The target was a surface antigen from Thermomonosporaceae, possibly just one domain of it, and the binder was a nanobody. The site lay mainly on target loops.

Target sequence: MHRMIATAVVVSASAALFPAAPATAAASAPKAAPKAAPSVVAAPEVTSAACKKPCNRKIVNDYPYKTSSWHKTDPWNFYRRECVSFAAWRIRQRLGVKFHNHFRGVQWGNAKNWDNAARRARVKVNRTPKVGAIAQWNAGKFGHVAYVARVNRSTVVVEEYNKGGTHRYGTRTIKRSSVQNYIHFF

Starting nanobody: EVQLVESGGGLVQPGGSLRLSCAASGRTSIIGAMGWFRQAPGQEREFVALILLDSGITDYSDSAKGRFTISRDNAKNTVYLQMNSLKPEDTGVYFCAASGRGGNPFDYWGQGTQVTVSS

A model of the two together, with the target as the first chain:
């Protein structure tokens, strides 16, 4: 019983490794006007077909940028195939919230900042898991976030990207008490 | 380096309208988001509106929703804040701000433009 392998927290350390390193890279590019916004179909993938309740528990890698370069930003101003980009997509697609990297005027940035950002944006933060919540950890250089797909008595099943620096989709069943914060966008 | 210059502030009666402009120059290709913040005397600077430049996604404070509209002209590297139904509590200095891609802080700020709604 007590060996419920909370094997730890291996969870957070390296996954959100990458700082906004490109943010510190000062590009001395010429003054080119930004290109016109592309016809970005992927960004507004909000559809009536979008999975809602009861489908918000579906475990599937339907992330639209799973084969894209992780050196490019998504439409919500997160780097693609990072944990934060996947979480933002789940928030928008499954919860219908118009979330983005500056939601309500607050910098969200690295996953370790999301608990503070949520409080400043008046988004609920607590230790109670719910399907559709964002599990959040501060540990490690950049923290980590994951989407809560299922809640059991003592565990949660999460979906995530870039756990361990892989830039890939993953799922884990973990102790619900191993999550530092649950962020609730609904 | 990015430079932001606001214009369009002024004195207006309650119920009136103003359109603020913010022209960006310099290394504008690094900008991922632009927005407006305001500060009344003795108050903290507060968020008003923003736009993500690549996607066109907009966001508004509760006080701005329904009255203010942020928009962008890509060719001019300019964002606009259309302010309608102005109230005395909208009085303050309005700052344009910009951030780089990837969720950077708002590191670039204009000098501000005064908006006064007198009554």
């Amino acid at each position: 019983m007590h060996r419920m392998i909370a094997t730890a927290v291996v969870v957070s350390a390296s996954a959100a490794l990458f700082p906004a390193a490109p943010a510190t890279a000062a590009a001395s590019a010429p003054k080119a006007a930004p290109k016109a916004a592309p016809s970005v179909v992927a960004a507004p993938e909000v559809t009536s077909a979008a999975c809602k309740k009861p489908c918000n528990r579906k475990i599937v890698n339907d992330y639209p940028y799973k084969t894209s370069s992780w050196h490019k930003t998504d439409p919500w101003n997160f780097y693609r195939r990072e944990c934060v980009s996947f979480a933002a997509w789940r928030i928008r697609q499954r919860l219908g919230v118009k979330f983005h990297n500056h939601f309500r005027g607050v910098q969200w940035g690295n996953a370790k900042n999301w608990d503070n950002a949520a409080r400043r944006a008046r988004v609920k933060v607590n230790r109670t898991p719910k399907v559709g919540a964002i599990a959040q950890w501060n540990a490690g250089k950049f923290g980590h976030v994951a989407y809560v797909a299922r809640v059991n008595r003592s565990t949660v099943v999460v979906e995530e990207y870039n756990k361990g620096g892989t830039h890939r989709y993953g799922t884990r069943t973990i102790k619900r008490s191993s999550v530092q914060n649950y962020i609730h966008f609904f | 380096e990015v430079q932001l210059v606001e214009s369009g502030g002024g004195l207006v009666q309650p119920g009136g309208s103003l359109r603020l402009s913010c022209a960006a120059s310099g290394r504008t290709s690094i900008i991922g988001a632009m927005g407006w913040f305001r500060q009344a005397p003795g108050q903290e600077r507060e968020f008003v509106a923003l736009i993500l430049l690549d996607s066109g996604i907009t966001d508004y404070s509760d006080s701005a929703k329904g009255r203010f509209t942020i928009s962008r002209d890509n060719a001019k590297n300019t964002v606009y804040l259309q302010m309608n139904s102005l109230k005395p509590e909208d009085t303050g200095v309005y700052f344009c701000a910009a951030s780089g891609r990837g969720g950077n802080p708002f590191d670039y700020w204009g000098q501000g433009t005064q908006v006064t709604v007198s009554s």

Numbering is sequential along each chain, rather than following an antibody scheme. The nanobody initially met target P75–N77 and H100–Q107. Every structure and binding outcome here was computed, not measured. Each step was compared with the reference, the best design up to that point.

## Step 1: Y108→A

Binder Y108, in CDR3, had no steady target contact. Trimming it was expected to make little difference. The pose shifted, and alanine made no lasting contact either, so the ring seemed dispensable.

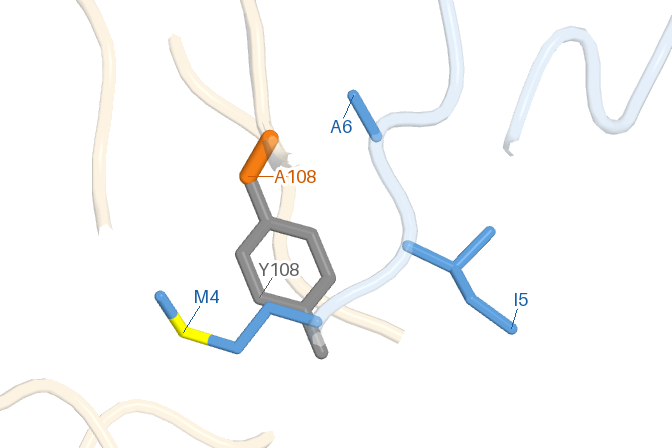
Y108→A near target M4, I5 and A6, with the old side chain gray, the new one orange and target residues blue. Throughout, dashed lines are the polar contacts of just the one model drawn; the text follows the consensus of the predictions, so the two can differ.

## Step 2: R27→F and D54→M

Binder R27 in CDR1 had no stable contact, while D54 in CDR2 grazed target P38 and T73. Together, the mutations were expected to hurt badly. Neither new residue engaged the target in the shifted pose. Both traded charge for hydrophobic surface, but their effects could not be separated.

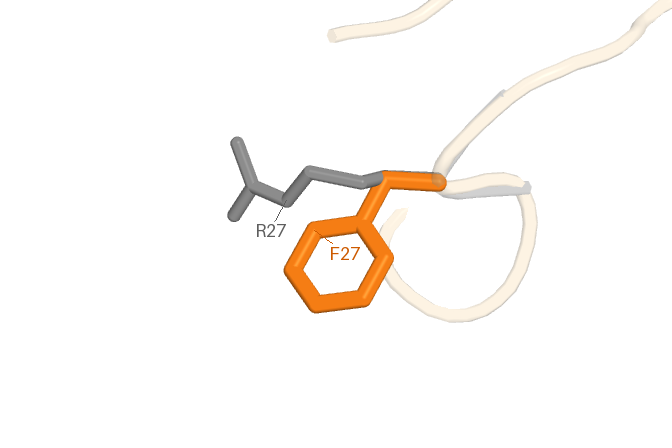
R27→F, with no target residue close enough to draw.

## Step 3: D54→G

Here binder D54, lightly touching target P38 and T73, was changed alone. This was expected to hurt a great deal. Glycine made no steady contact and the pose moved. So small a lost contact hardly explained the result; aspartate may have helped shape CDR2.

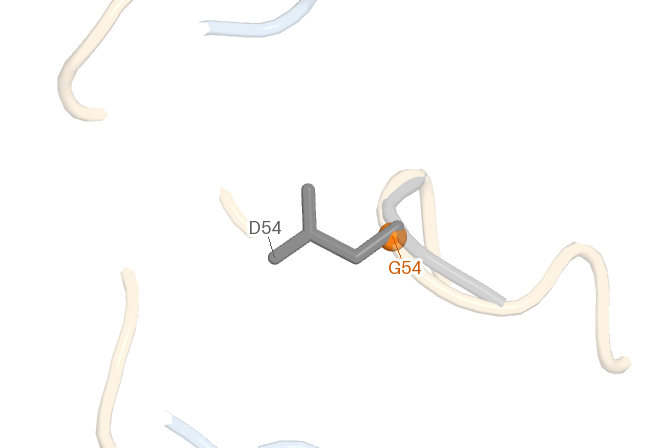
D54→G, with no target residue in drawing range.

## Step 4: F106→G

Binder F106 in CDR3 lay against target H102. Removing its side chain was expected to help, and this became the reference. Glycine had no steady contact, but in the shifted pose binder A33 met target H102 and binder W109 met target F18. Binder I57 and G103 lost contacts. Perhaps the change let CDR3 settle differently.

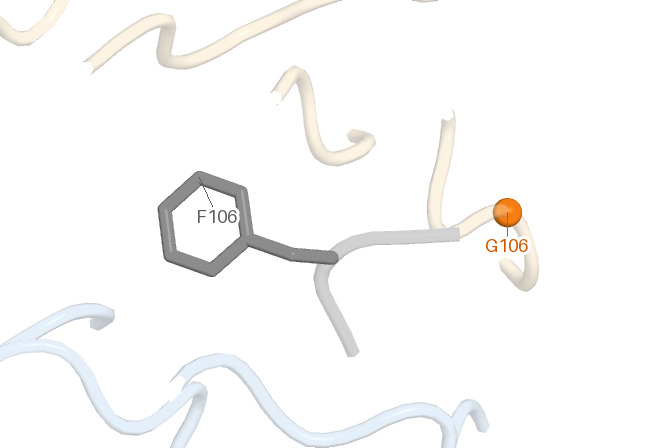
F106→G, with the old binder overlaid on the new pose.

## Step 5: P105→R

Binder P105 now rested on target P22. Arginine was expected to help and was carried forward. It hydrogen-bonded to the backbone of target A16, and the pose adjusted, bringing binder R101 against target Y79. Either arginine's long reach as a donor or release from proline's rigidity could have contributed.

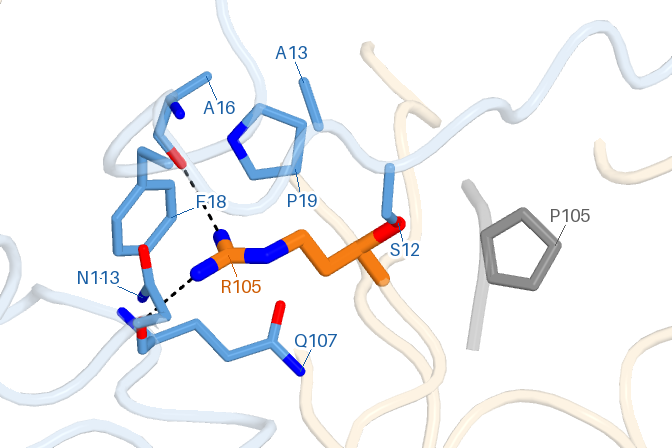
P105→R among target S12, A13, A16, F18, P19, Q107 and N113.

## Step 6: D54→G

In this reference, binder D54 hydrogen-bonded to target T73. Glycine was again expected to hurt. It had no steady contact, and the nanobody docked differently. The lost bond may have mattered, though a role in loop shape fitted both glycine results better.

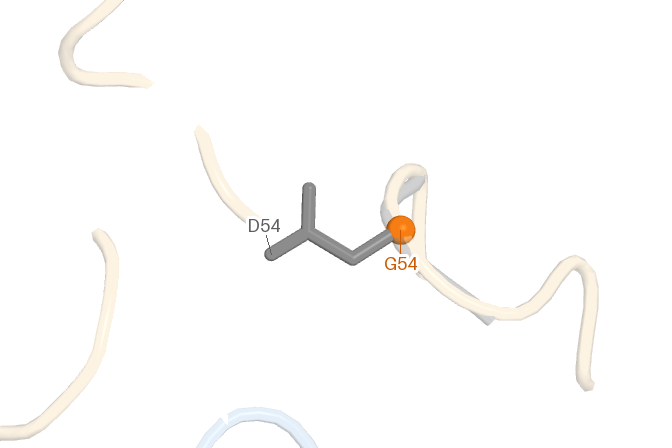
D54→G, with the old binder superposed on the new pose.

## Step 7: L52→R

Binder L52 in CDR2 nestled against target W76, N77, H100 and H102. Arginine was expected to hurt severely. No reliable pose emerged, so its contacts were unknown. A long, charged side chain probably suited this ring-lined patch poorly.

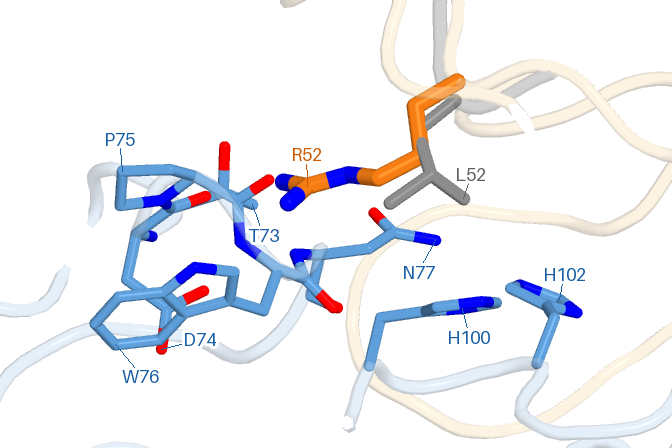
L52→R laid onto the earlier pose, beside target T73–N77, H100 and H102.

## Step 8: G32→V

Binder G32 in CDR1 only brushed target N77. The mutation was expected to hurt substantially. In a different pose, valine touched target A8 and its backbone hydrogen-bonded to target N77. Despite these contacts, a side chain here may have disturbed the loop or its approach.

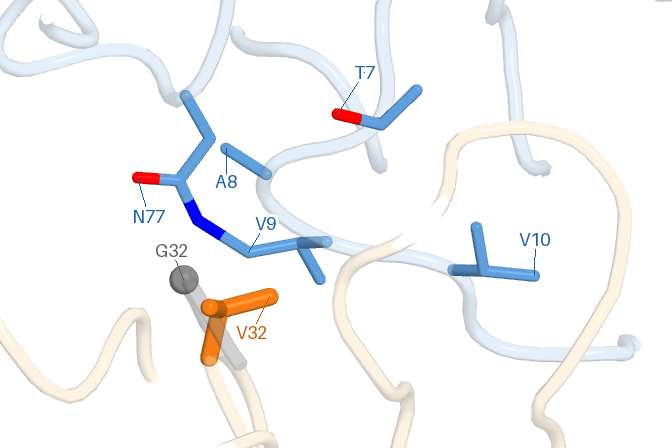
G32→V near target T7–V10 and N77.

## Step 9: L52→Q

Binder L52, against target W76, N77, H100 and H102, became glutamine. This was expected to hurt heavily. Glutamine hydrogen-bonded to target H100, and CDR3 gained hydrogen bonds as the pose shifted, but binder A33, F47 and L50 lost packing contacts. Polar bonds apparently could not replace leucine's nonpolar fit.

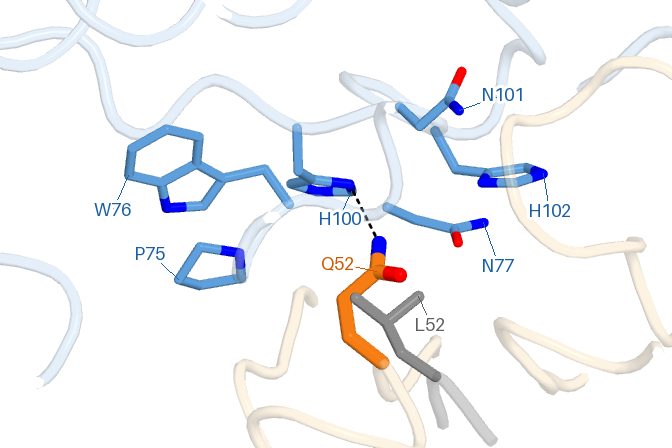
L52→Q beside target P75–N77 and H100–H102.

## Step 10: G106→Y and Y108→A

Binder G106 skimmed target Q107, and binder Y108 had no steady partner. The pair was expected to help and became the reference. In a new pose, tyrosine hydrogen-bonded to the backbone of target G105, while alanine grazed target M4. Tyrosine's hydroxyl offered something the original phenylalanine lacked. Still, Y108→A had been tested alone only in the starting design, so neither mutation could take sole credit.

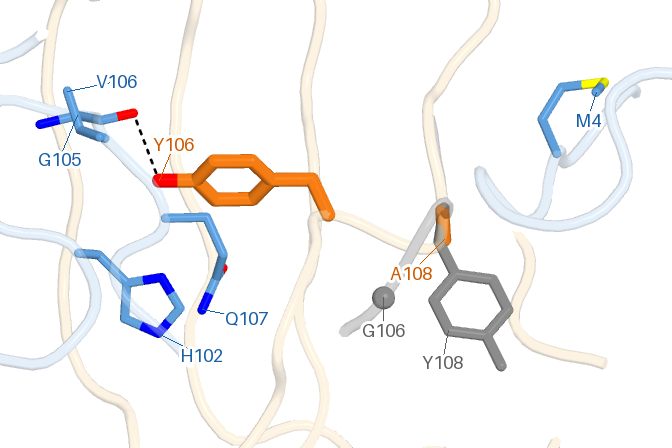
G106→Y and Y108→A with target M4, H102 and G105–Q107.

## Step 11: L50→F

Binder L50 in CDR2 leaned on target H102. Phenylalanine was expected to hurt considerably. It kept that contact, but the pose shifted: binder R101 and G103 lost backbone bonds to target Y79 and N101, respectively, while other contacts formed. The larger ring may have displaced CDR3.

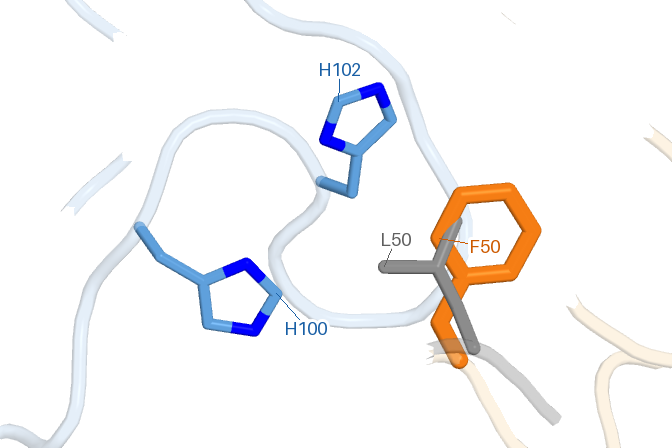
L50→F beside target H100 and H102.

## Step 12: G102→F and G103→M

The backbone of binder G102 hydrogen-bonded to target N77, and that of binder G103 to target N101 and Q107. Replacing both was expected to hurt sharply. In a different pose those bonds disappeared; phenylalanine lay against target T73 and Y79, and methionine scarcely reached that tyrosine. Bulk at either position might have blocked the close backbone approach.

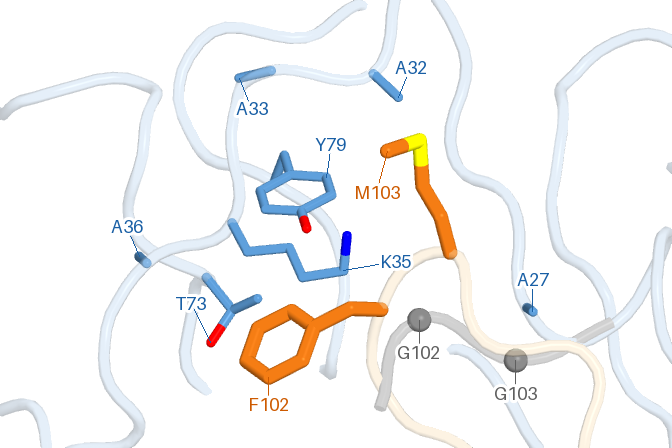
G102→F and G103→M with nearby target residues, including T73 and Y79.

## Step 13: D59→A

Binder D59 in CDR2 packed against target H100 and hydrogen-bonded to both it and the backbone of target R104. Alanine was expected to hurt. It only grazed the histidine, although binder Y106 gained a bond to target H102 in the shifted pose. Losing a carboxylate that bridged two target residues was the likely cost.

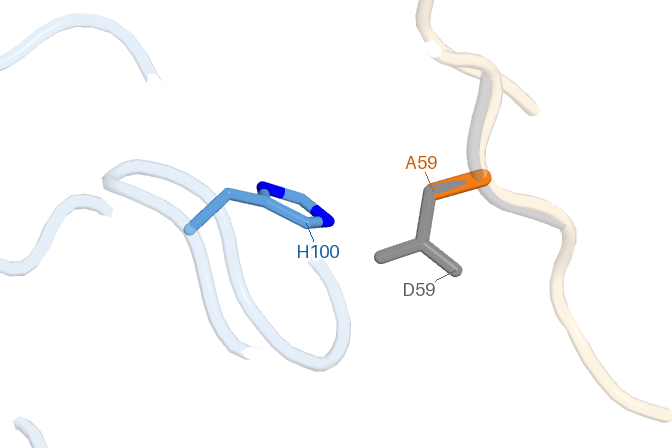
D59→A next to target H100.

## Step 14: N104→S

Binder N104 touched target G109 and hydrogen-bonded to the backbone of target N110. Serine was expected to leave binding about the same, so the reference stayed. With the pose shifted, it touched target Q107 and bonded to the backbone of target G109. One small polar residue seemingly stood in for another.

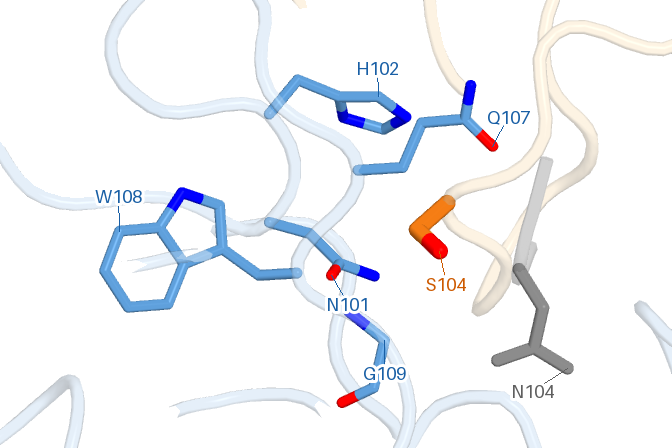
N104→S near target N101, H102 and Q107–G109.

## Step 15: G103→S

Binder G103 made backbone hydrogen bonds to target N101 and Q107. No real change was expected from serine, and it was not kept. Its backbone bonded to target N77, N101 and H102 in a shifted pose. A small side chain apparently fitted, with gains and losses nearby roughly balancing.

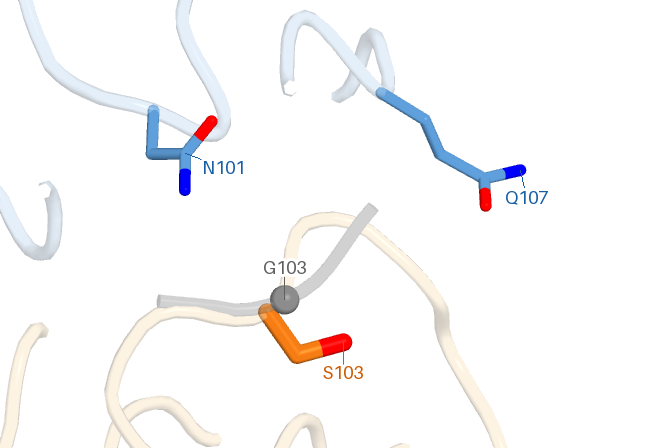
G103→S beside target N101 and Q107.

## Step 16: L52→G

Binder L52 now sat against target W76 and H100. Removing its side chain was expected to hurt greatly, and no dependable pose was found. Taken with arginine and glutamine, this suggested that the patch needed hydrophobic filling.

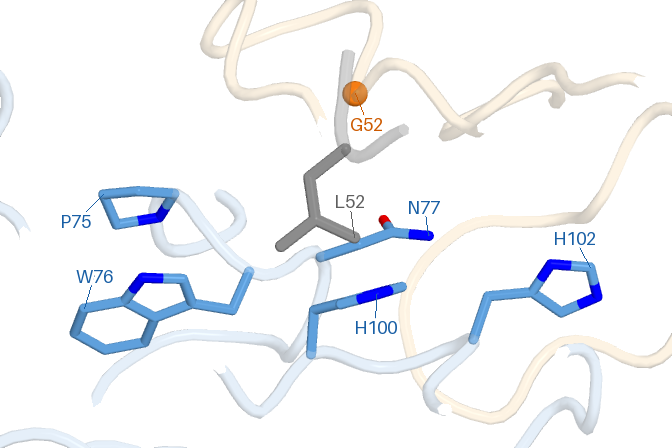
L52→G with target P75–N77, H100 and H102.

## Step 17: G32→L and D54→E

Binder G32 lightly touched target N77, as binder D54 did target S39, V40 and T73. The combination was expected to hurt badly. The nanobody docked differently, with leucine's backbone bonded to target N77 and glutamate grazing target T73. Both positions had been sensitive alone, so either could have been responsible.

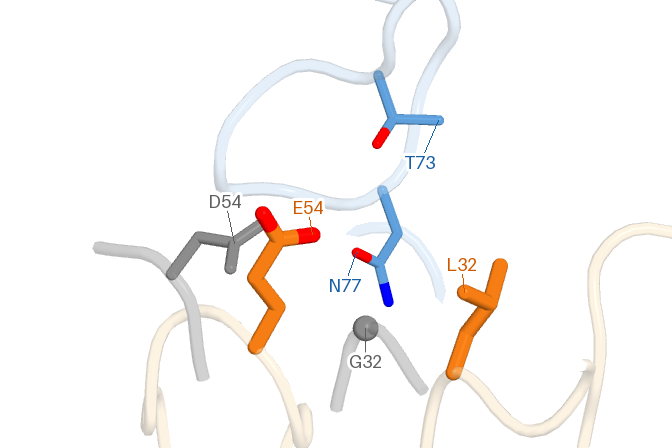
G32→L and D54→E near target N77 and T73.

## Step 18: L50→Y

Binder L50, resting on target H102, became tyrosine. This was expected to hurt. The ring contacted target H102 and G105, but in a different pose. As with phenylalanine, an aromatic residue probably fitted this space less well than leucine.

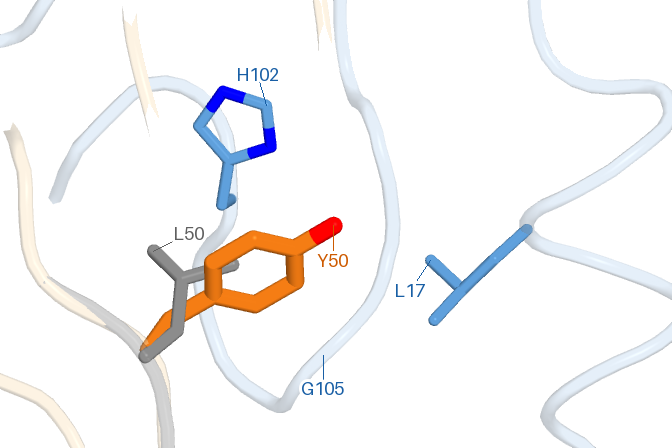
L50→Y near target L17, H102 and G105.

## What the predictions favored

The best design came from step 10 and differed from the start by P105→R, F106→Y and Y108→A. It was predicted to bind far better than the starting nanobody, with a confidently modelled interface.

Final nanobody: EVQLVESGGGLVQPGGSLRLSCAASGRTSIIGAMGWFRQAPGQEREFVALILLDSGITDYSDSAKGRFTISRDNAKNTVYLQMNSLKPEDTGVYFCAASGRGGNRYDAWGQGTQVTVSS

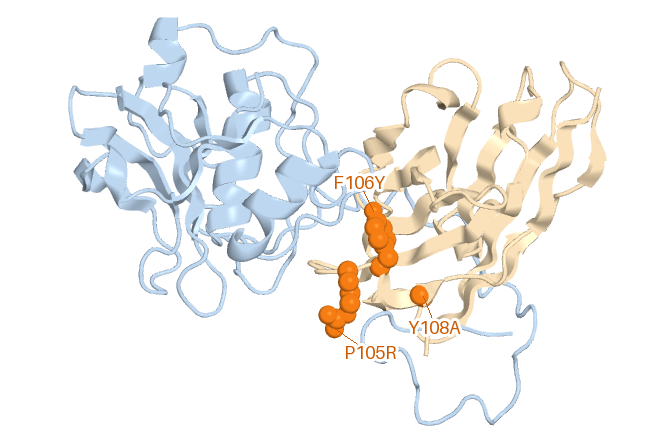
The final complex, with the target pale blue, the binder pale orange and changed side chains as orange spheres.

The predictions favored an aliphatic core: binder L52 against target W76 and H100, and binder L50 against target H102. Beside it, binder D59 supplied a carboxylate for target H100 and the R104 backbone. Binder A33, F47 and S55 also made contacts but were never varied.

In CDR3, they favored small residues at binder 102–103, whose backbones reached target N77, N101 and Q107, and a small polar residue at binder 104. Binder R105 helped in the models despite having no steady final contact, and binder Y106, paired with A108, bonded to the backbone of target G105.

The changes to avoid, by these predictions, were aromatics at binder 50, polar residues or glycine at 52, added bulk at 32 or across 102–103, and loss of either D54 or D59.